Scientist: The target is the DNA-directed RNA polymerase subunit beta from Nocardia, and the binder is a nanobody.

Target: MNRERGDVPAGGGGAPEAWGMIYRRAFGLDAHVQPGSGRLVVRGGKTLAALTMPSALGARVRGRLVDKSGSAGPIIAHPRSMWWTFLTLPADADLTDPLLHAEMFRHYVDIAGVNAEIALPSPGSLQSDVYRLWTDAPIGDHRPLAGDVLTAVRECVAAQRVR

Starting design: QLQLVESGGGLVQAGGSLRLSCTASGSTFAMGWFRQGPGKEREFVASIWRFTGSIYYADSVKGRFTISRDNAKNTLYLQMNSLKSEDTAVYYCAAIVMDPSGQLNLHWGKGTRVTVSS

Predicted structure:
Amino acid sequence: MNRERGDVPAGGGGAPEAWGMIYRRAFGLDAHVQPGSGRLVVRGGKTLAALTMPSALGARVRGRLVDKSGSAGPIIAHPRSMWWTFLTLPADADLTDPLLHAEMFRHYVDIAGVNAEIALPSPGSLQSDVYRLWTDAPIGDHRPLAGDVLTAVRECVAAQRVR
Amino acid sequence: QLQLVESGGGLVQAGGSLRLSCTASGSTFAMGWFRQGPGKEREFVASIWRFTGSIYYADSVKGRFTISRDNAKNTLYLQMNSLKSEDTAVYYCAAIVMDPSGQLNLHWGKGTRVTVSS
Repeated sequence: MNRERGDVPAGGGGAPEAWGMIYRRAFGLDAHVQPGSGRLVVRGGKTLAALTMPSALGARVRGRLVDKSGSAGPIIAHPRSMWWTFLTLPADADLTDPLLHAEMFRHYVDIAGVNAEIALPSPGSLQSDVYRLWTDAPIGDHRPLAGDVLTAVRECVAAQRVR
Repeated sequence: QLQLVESGGGLVQAGGSLRLSCTASGSTFAMGWFRQGPGKEREFVASIWRFTGSIYYADSVKGRFTISRDNAKNTLYLQMNSLKSEDTAVYYCAAIVMDPSGQLNLHWGKGTRVTVSS
């Protein structure tokens, strides 16, 4: 009794809604299923901002954060496009500063702050693992400071002499 | 390869409106508008990102300018209302794209001139 049409429970909560509860209860991420798309999303705010960058840069940034403080995550991989999203605490940085946005745009770094919608992994839903998966899963409500991630980006860019 | 074609610049009275367009010949990960006024460095105006849908504005244009994107046409727009003399600049479209070799590149348009007269 585990079939497609008649075998799949209808009208019940799906894997995304179950993950939404886990994110809210265990990880302090107030996630909800987005209408229409079915994606799990959380909104940026006082305790959450997302920094999204190419996976090659992200791996170097992660290494620096681990070296400095012992952890770098939570980090979401987007394997189809090869981008990584760092979930951060924005309290130490003015993420609305247009000079910061101009600098980071040139390094291919997106800054998603207050009111931005951030898609989270939804394991067990049909194609979800193709789109998003945890490179570094959350541990409680811990997140690196956005300023520390931005500093690591700047250091990694300064060290790169190619091109 | 990728071509960015800007249009819509011109001369306009203060308080007036203009709409800039930038058409990309391929898919983009992010697009934005920058501007360079006389004797000034190029400054950020607005951006829109594909993954988060993030939209950001410089403080000097917030509430007056609106960035939007038509995904079917690969076209970025900047609707500029309540124009001021301080908005006089060459406006540049910028796009982050992946080239056929799989490398990310930042492309700049040639710019379109906006002159706001008092």

How does the nanobody sit?

Colleague: All structures and outcomes here are computed predictions, with no assay behind them. Numbering runs sequentially along each chain, not by an antibody scheme. Binder F34, S47, A94, I96 and L106 gather around F105 on a target helix. Binder W49 spans target W83, F105, Y108, V109 and D110, while binder L104 lies against target P54, W83 and Y108.

Scientist: What does W49F do?

Colleague: It brings a large predicted loss, and the binder can no longer be placed reliably. Phenylalanine is still aromatic, but its smaller ring may be unable to bridge the target surface from W83 to D110.

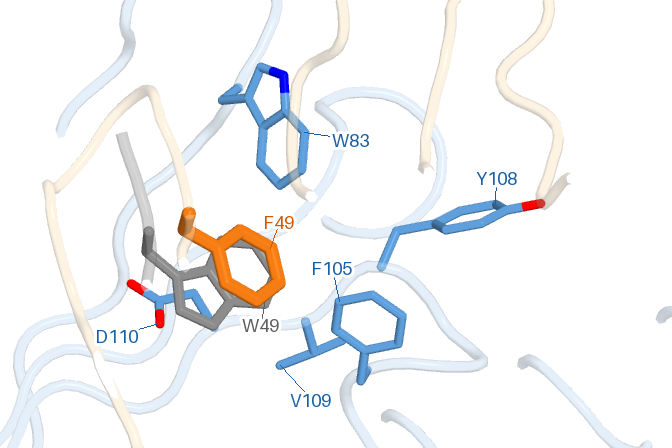
W49F, with the old side chain gray, the new one orange, and target W83, F105, Y108, V109 and D110 blue. Here and below, any dashes link polar atoms that lie close in one sampled model; the description keeps to bonds found in a majority of the models.

Scientist: And G32P/S54G?

Colleague: Another large predicted loss, with no dependable binding mode. Binder G32 originally grazes target F105, and binder S54 skims the target around D110. Proline restricts a backbone and glycine loosens it, so either mutation could be responsible.

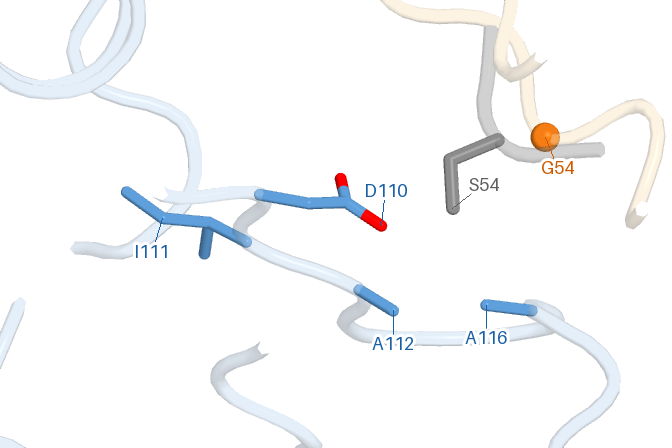
S54G overlaid on the parent's pose, beside target D110, I111, A112 and A116.

Scientist: What about G32Y alone?

Colleague: The predicted loss is large, and the placement uncertain. Glycine probably leaves room for target F105 that a bulky tyrosine would fill.

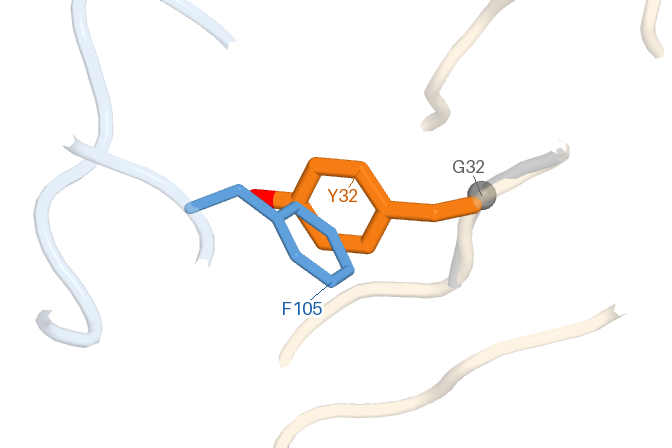
G32Y overlaid on the parent's pose, beside target F105.

Scientist: How does Y56R fare?

Colleague: Predicted binding is essentially unchanged, so the parent sequence stays. Tyrosine rests on target H101 and I111 and hydrogen-bonds to the backbone from I111 to G113. Arginine keeps the I111 bond and forms a salt bridge with target D110, but binder T52 loses its hydrogen bond to that aspartate. These effects may cancel.

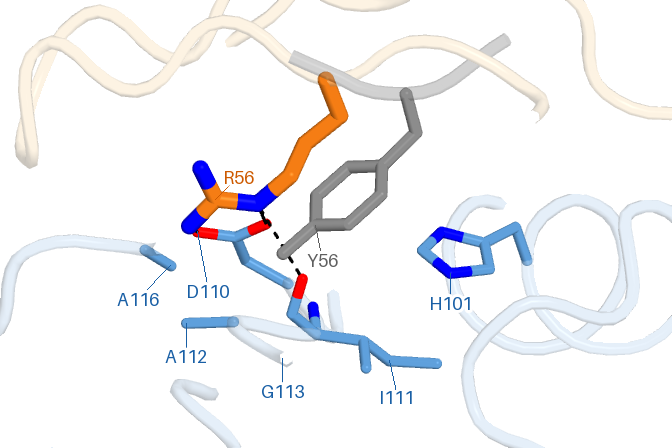
Y56R with target H101, D110, I111, A112 and G113.

Scientist: What happens with G32R/L106F?

Colleague: A large predicted loss, with no trustworthy complex to inspect. Arginine could crowd target F105, as suspected for tyrosine. However, the variant also replaces a leucine lying against target F105 and R106, so the cause cannot be isolated.

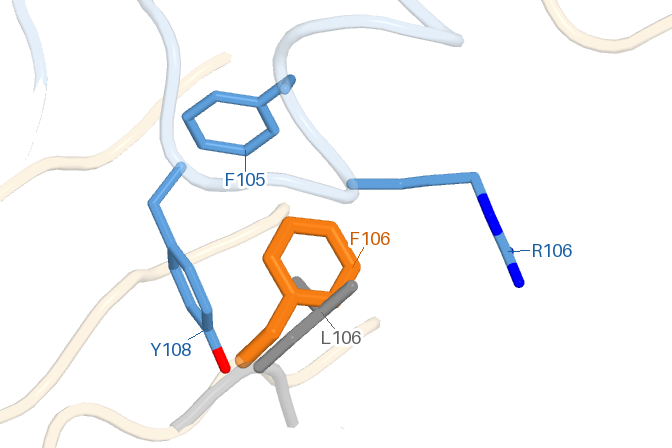
L106F with target F105, R106 and Y108.

Scientist: And G32V/L104V?

Colleague: This too gives a large predicted loss and no settled pose. Even valine may be too big at binder position 32, while at 104 it may fall short of the leucine's target partners, P54, W83 and Y108.

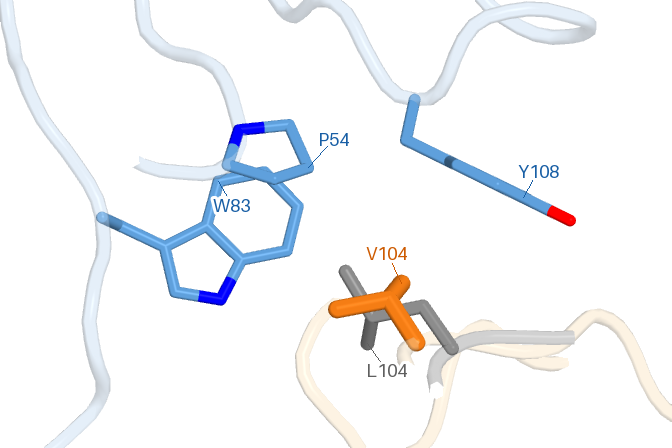
L104V with target P54, W83 and Y108.

Scientist: What does F29E do?

Colleague: It yields a predicted gain and enters the parent sequence. Phenylalanine leans on target W83, whereas glutamate only brushes it, and binder R42 now approaches the similarly charged target R106. These contacts don't explain the gain.

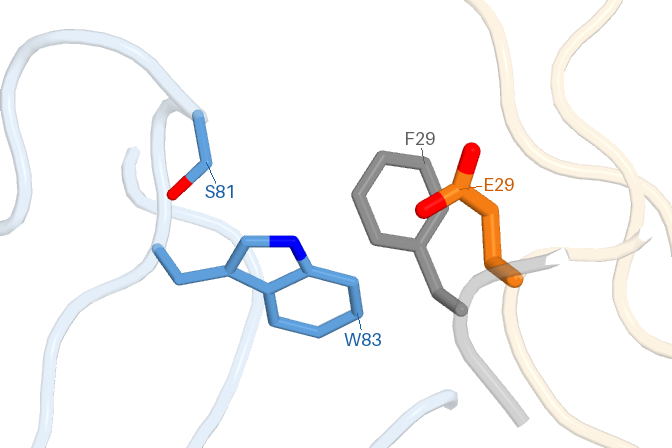
F29E with target S81 and W83.

Scientist: How about T52N?

Colleague: The prediction hardly moves, and threonine is retained. Binder T52 touches the target's own T52 and hydrogen-bonds to target D110. Asparagine merely grazes D110, and binder F51 loses contact with target H78 and S81, suggesting these interactions are dispensable here.

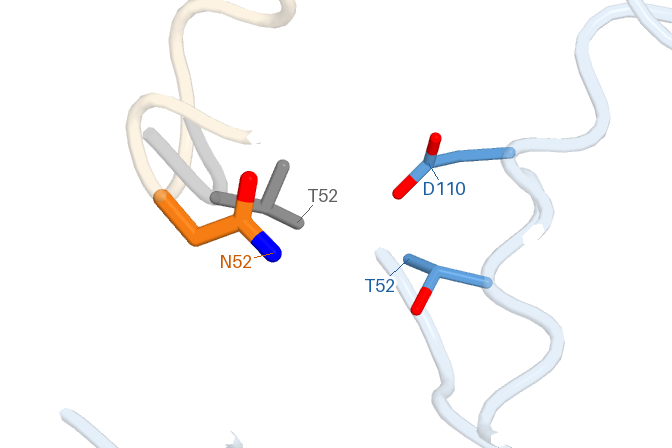
Binder T52N with target T52 and D110.

Scientist: And W49I/T52N together?

Colleague: That pair shows a large predicted loss, with no reliable docking. Since T52N alone is about neutral, W49I is the likely cause. A short, branched side chain probably cannot replace the broad indole between target W83 and F105.

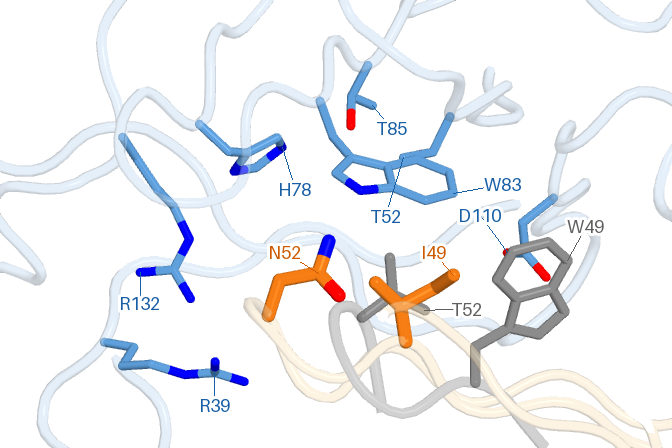
W49I/T52N with target T52, H78, W83 and D110.

Scientist: What comes of V97S/M98R?

Colleague: A predicted gain, so both mutations are carried forward. Neither original residue touches the target consistently, nor does the serine. Arginine, however, hydrogen-bonds to the backbone of target S81, and binder E29 now settles against target W83. Arginine's long reach and hydrogen-bond donors plausibly help, though no variant separates the two mutations.

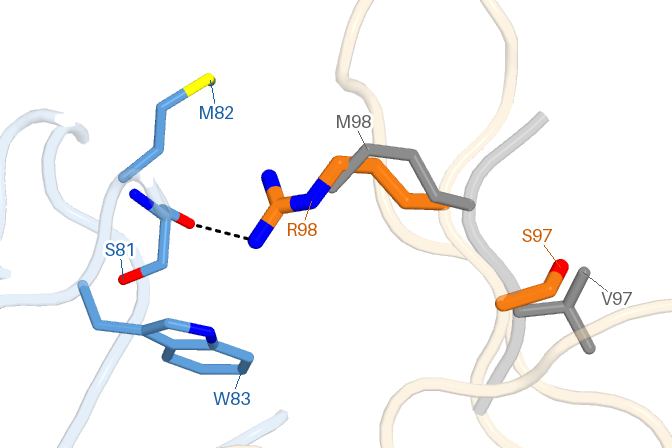
V97S/M98R with target S81, M82 and W83.

Scientist: What about Y56D?

Colleague: It gives a predicted loss. Both side chains contact target H101, but aspartate puts negative charge near target D110. Repulsion would fit with positively charged arginine being tolerated at this position earlier.

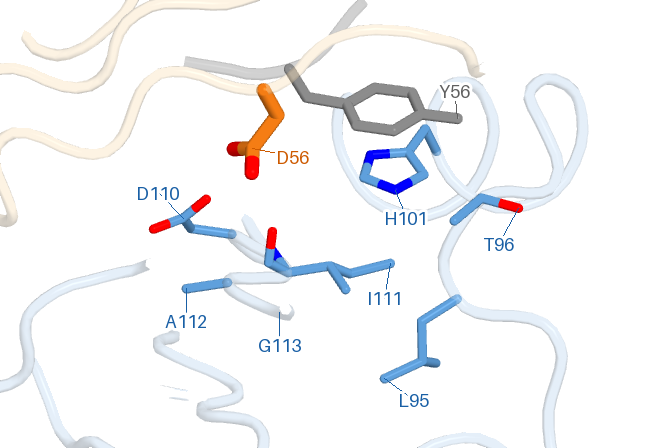
Y56D with target T96, H101, D110 and I111.

Scientist: And W49H/F51N?

Colleague: The predicted loss is large, leaving the binder's position unresolved. In the parent sequence, W49 adds a hydrogen bond with target D110 to its packing, and binder F51 covers target T52, H78, S81 and W83. Two smaller, more polar residues probably give up too much of that surface.

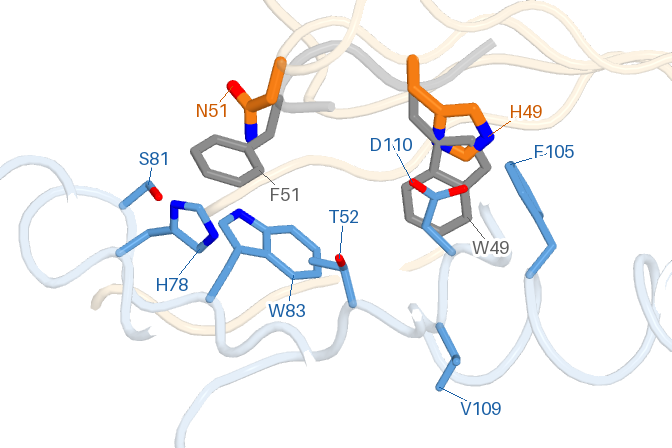
W49H/F51N with target H78, S81, W83, F105 and D110.

Scientist: How does F51L fare?

Colleague: It joins the parent sequence with a predicted gain. Leucine keeps target H78 and W83 while releasing target T52 and S81. Binder E29 gains a hydrogen bond to target W83, binder F44 trades target P98 for F105, and binder Y56 picks up P98. A smaller hydrophobic residue may let the whole interface seat better.

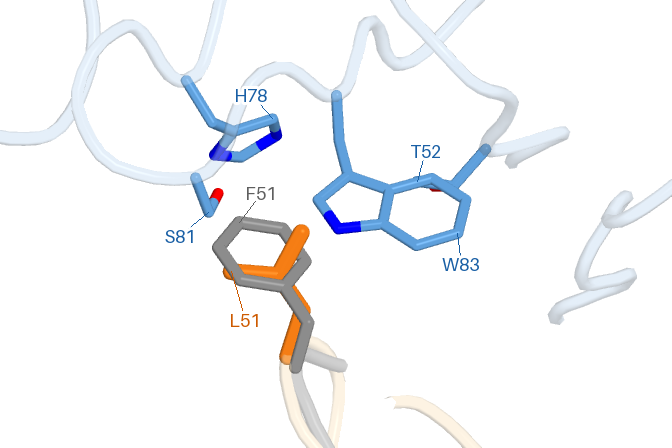
F51L with target T52, H78, S81 and W83.

Scientist: What does I96L do?

Colleague: A predicted loss follows. Both isomers touch target F105 and Y108, but with leucine, binder A30 and F44 lose target F105, and binder Y56 loses target P98. Isoleucine's branching may support the surrounding fit.

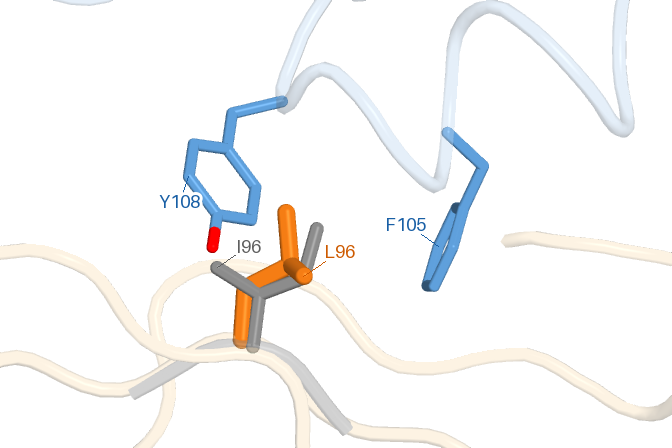
I96L with target F105 and Y108.

Scientist: And W49N/G102V?

Colleague: This variant suffers a large predicted loss. Of tryptophan's target partners, asparagine retains only D110, without the hydrogen bond, and binder A30 and F44 come off target F105. Valine rests on target M82, which glycine scarcely reaches. Losing the indole is the likelier cause, given W49F, although G102V isn't assessed alone.

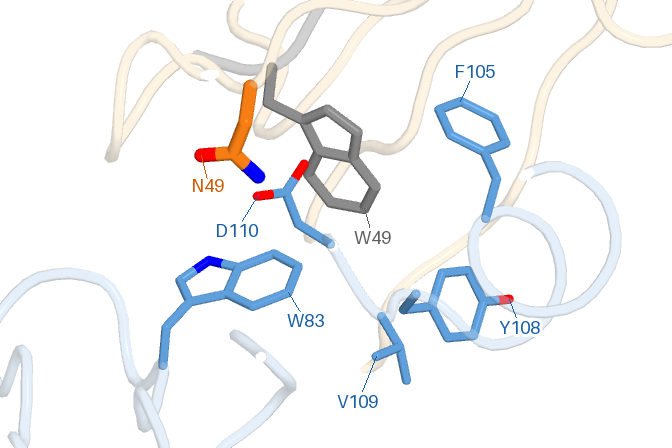
W49N with target W83, F105, Y108, V109 and D110.

Scientist: What about S54I?

Colleague: It produces a predicted loss. Serine by now hydrogen-bonds to target D110, whereas isoleucine has no hydroxyl and only skims target D110, A112 and E117. Binder E29 also loses its bond to target W83. A small polar residue seems better suited to this acidic patch.

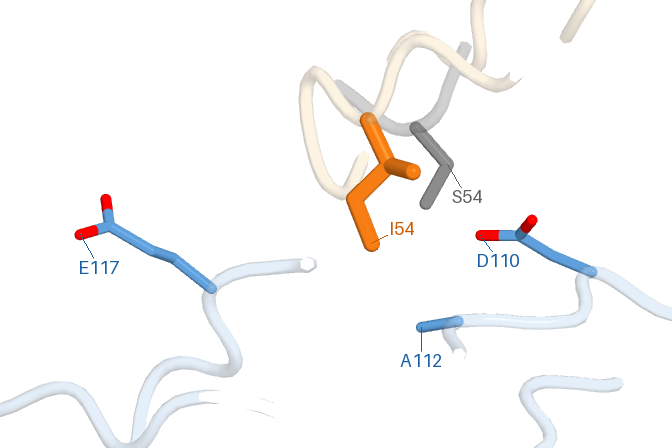
S54I with target D110, A112 and E117.

Scientist: Which design comes out best overall?

Colleague: The one carrying F29E/F51L/V97S/M98R, with a large predicted gain over the start and a confidently modelled interface.

Final design: QLQLVESGGGLVQAGGSLRLSCTASGSTEAMGWFRQGPGKEREFVASIWRLTGSIYYADSVKGRFTISRDNAKNTLYLQMNSLKSEDTAVYYCAAISRDPSGQLNLHWGKGTRVTVSS

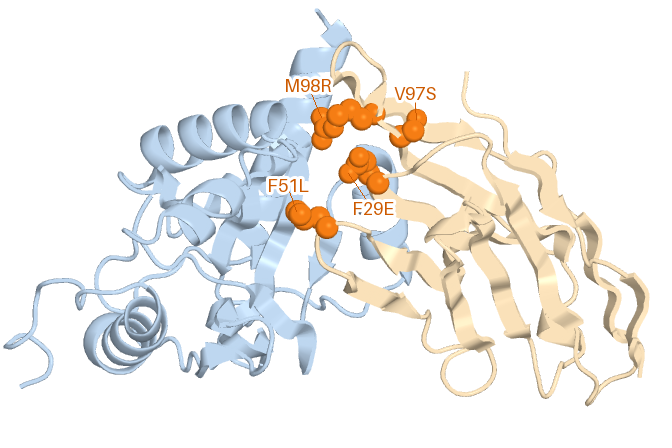
The final complex, with the target pale blue, the binder pale orange and the mutated side chains as orange spheres.

Scientist: So what does this target want from a binder?

Colleague: The predictions favor a closely fitted, mostly hydrophobic surface around target W83, F105 and Y108. On the binder, that means tryptophan at 49 and isoleucine at 96, supported by F34, F44, L104 and L106, with glycine at 32 apparently leaving room. Leucine is preferred to phenylalanine at 51.

Around that core, they favor polar binder residues: E29 beside target W83, S54 bonding to target D110, and R98, introduced together with S97, reaching the backbone of target S81. Binder position 52 tolerates asparagine, and 56 tolerates arginine. They disfavor shrinking binder W49, adding bulk at 32, switching to leucine at 96, or placing aspartate at 56 or isoleucine at 54 beside target D110.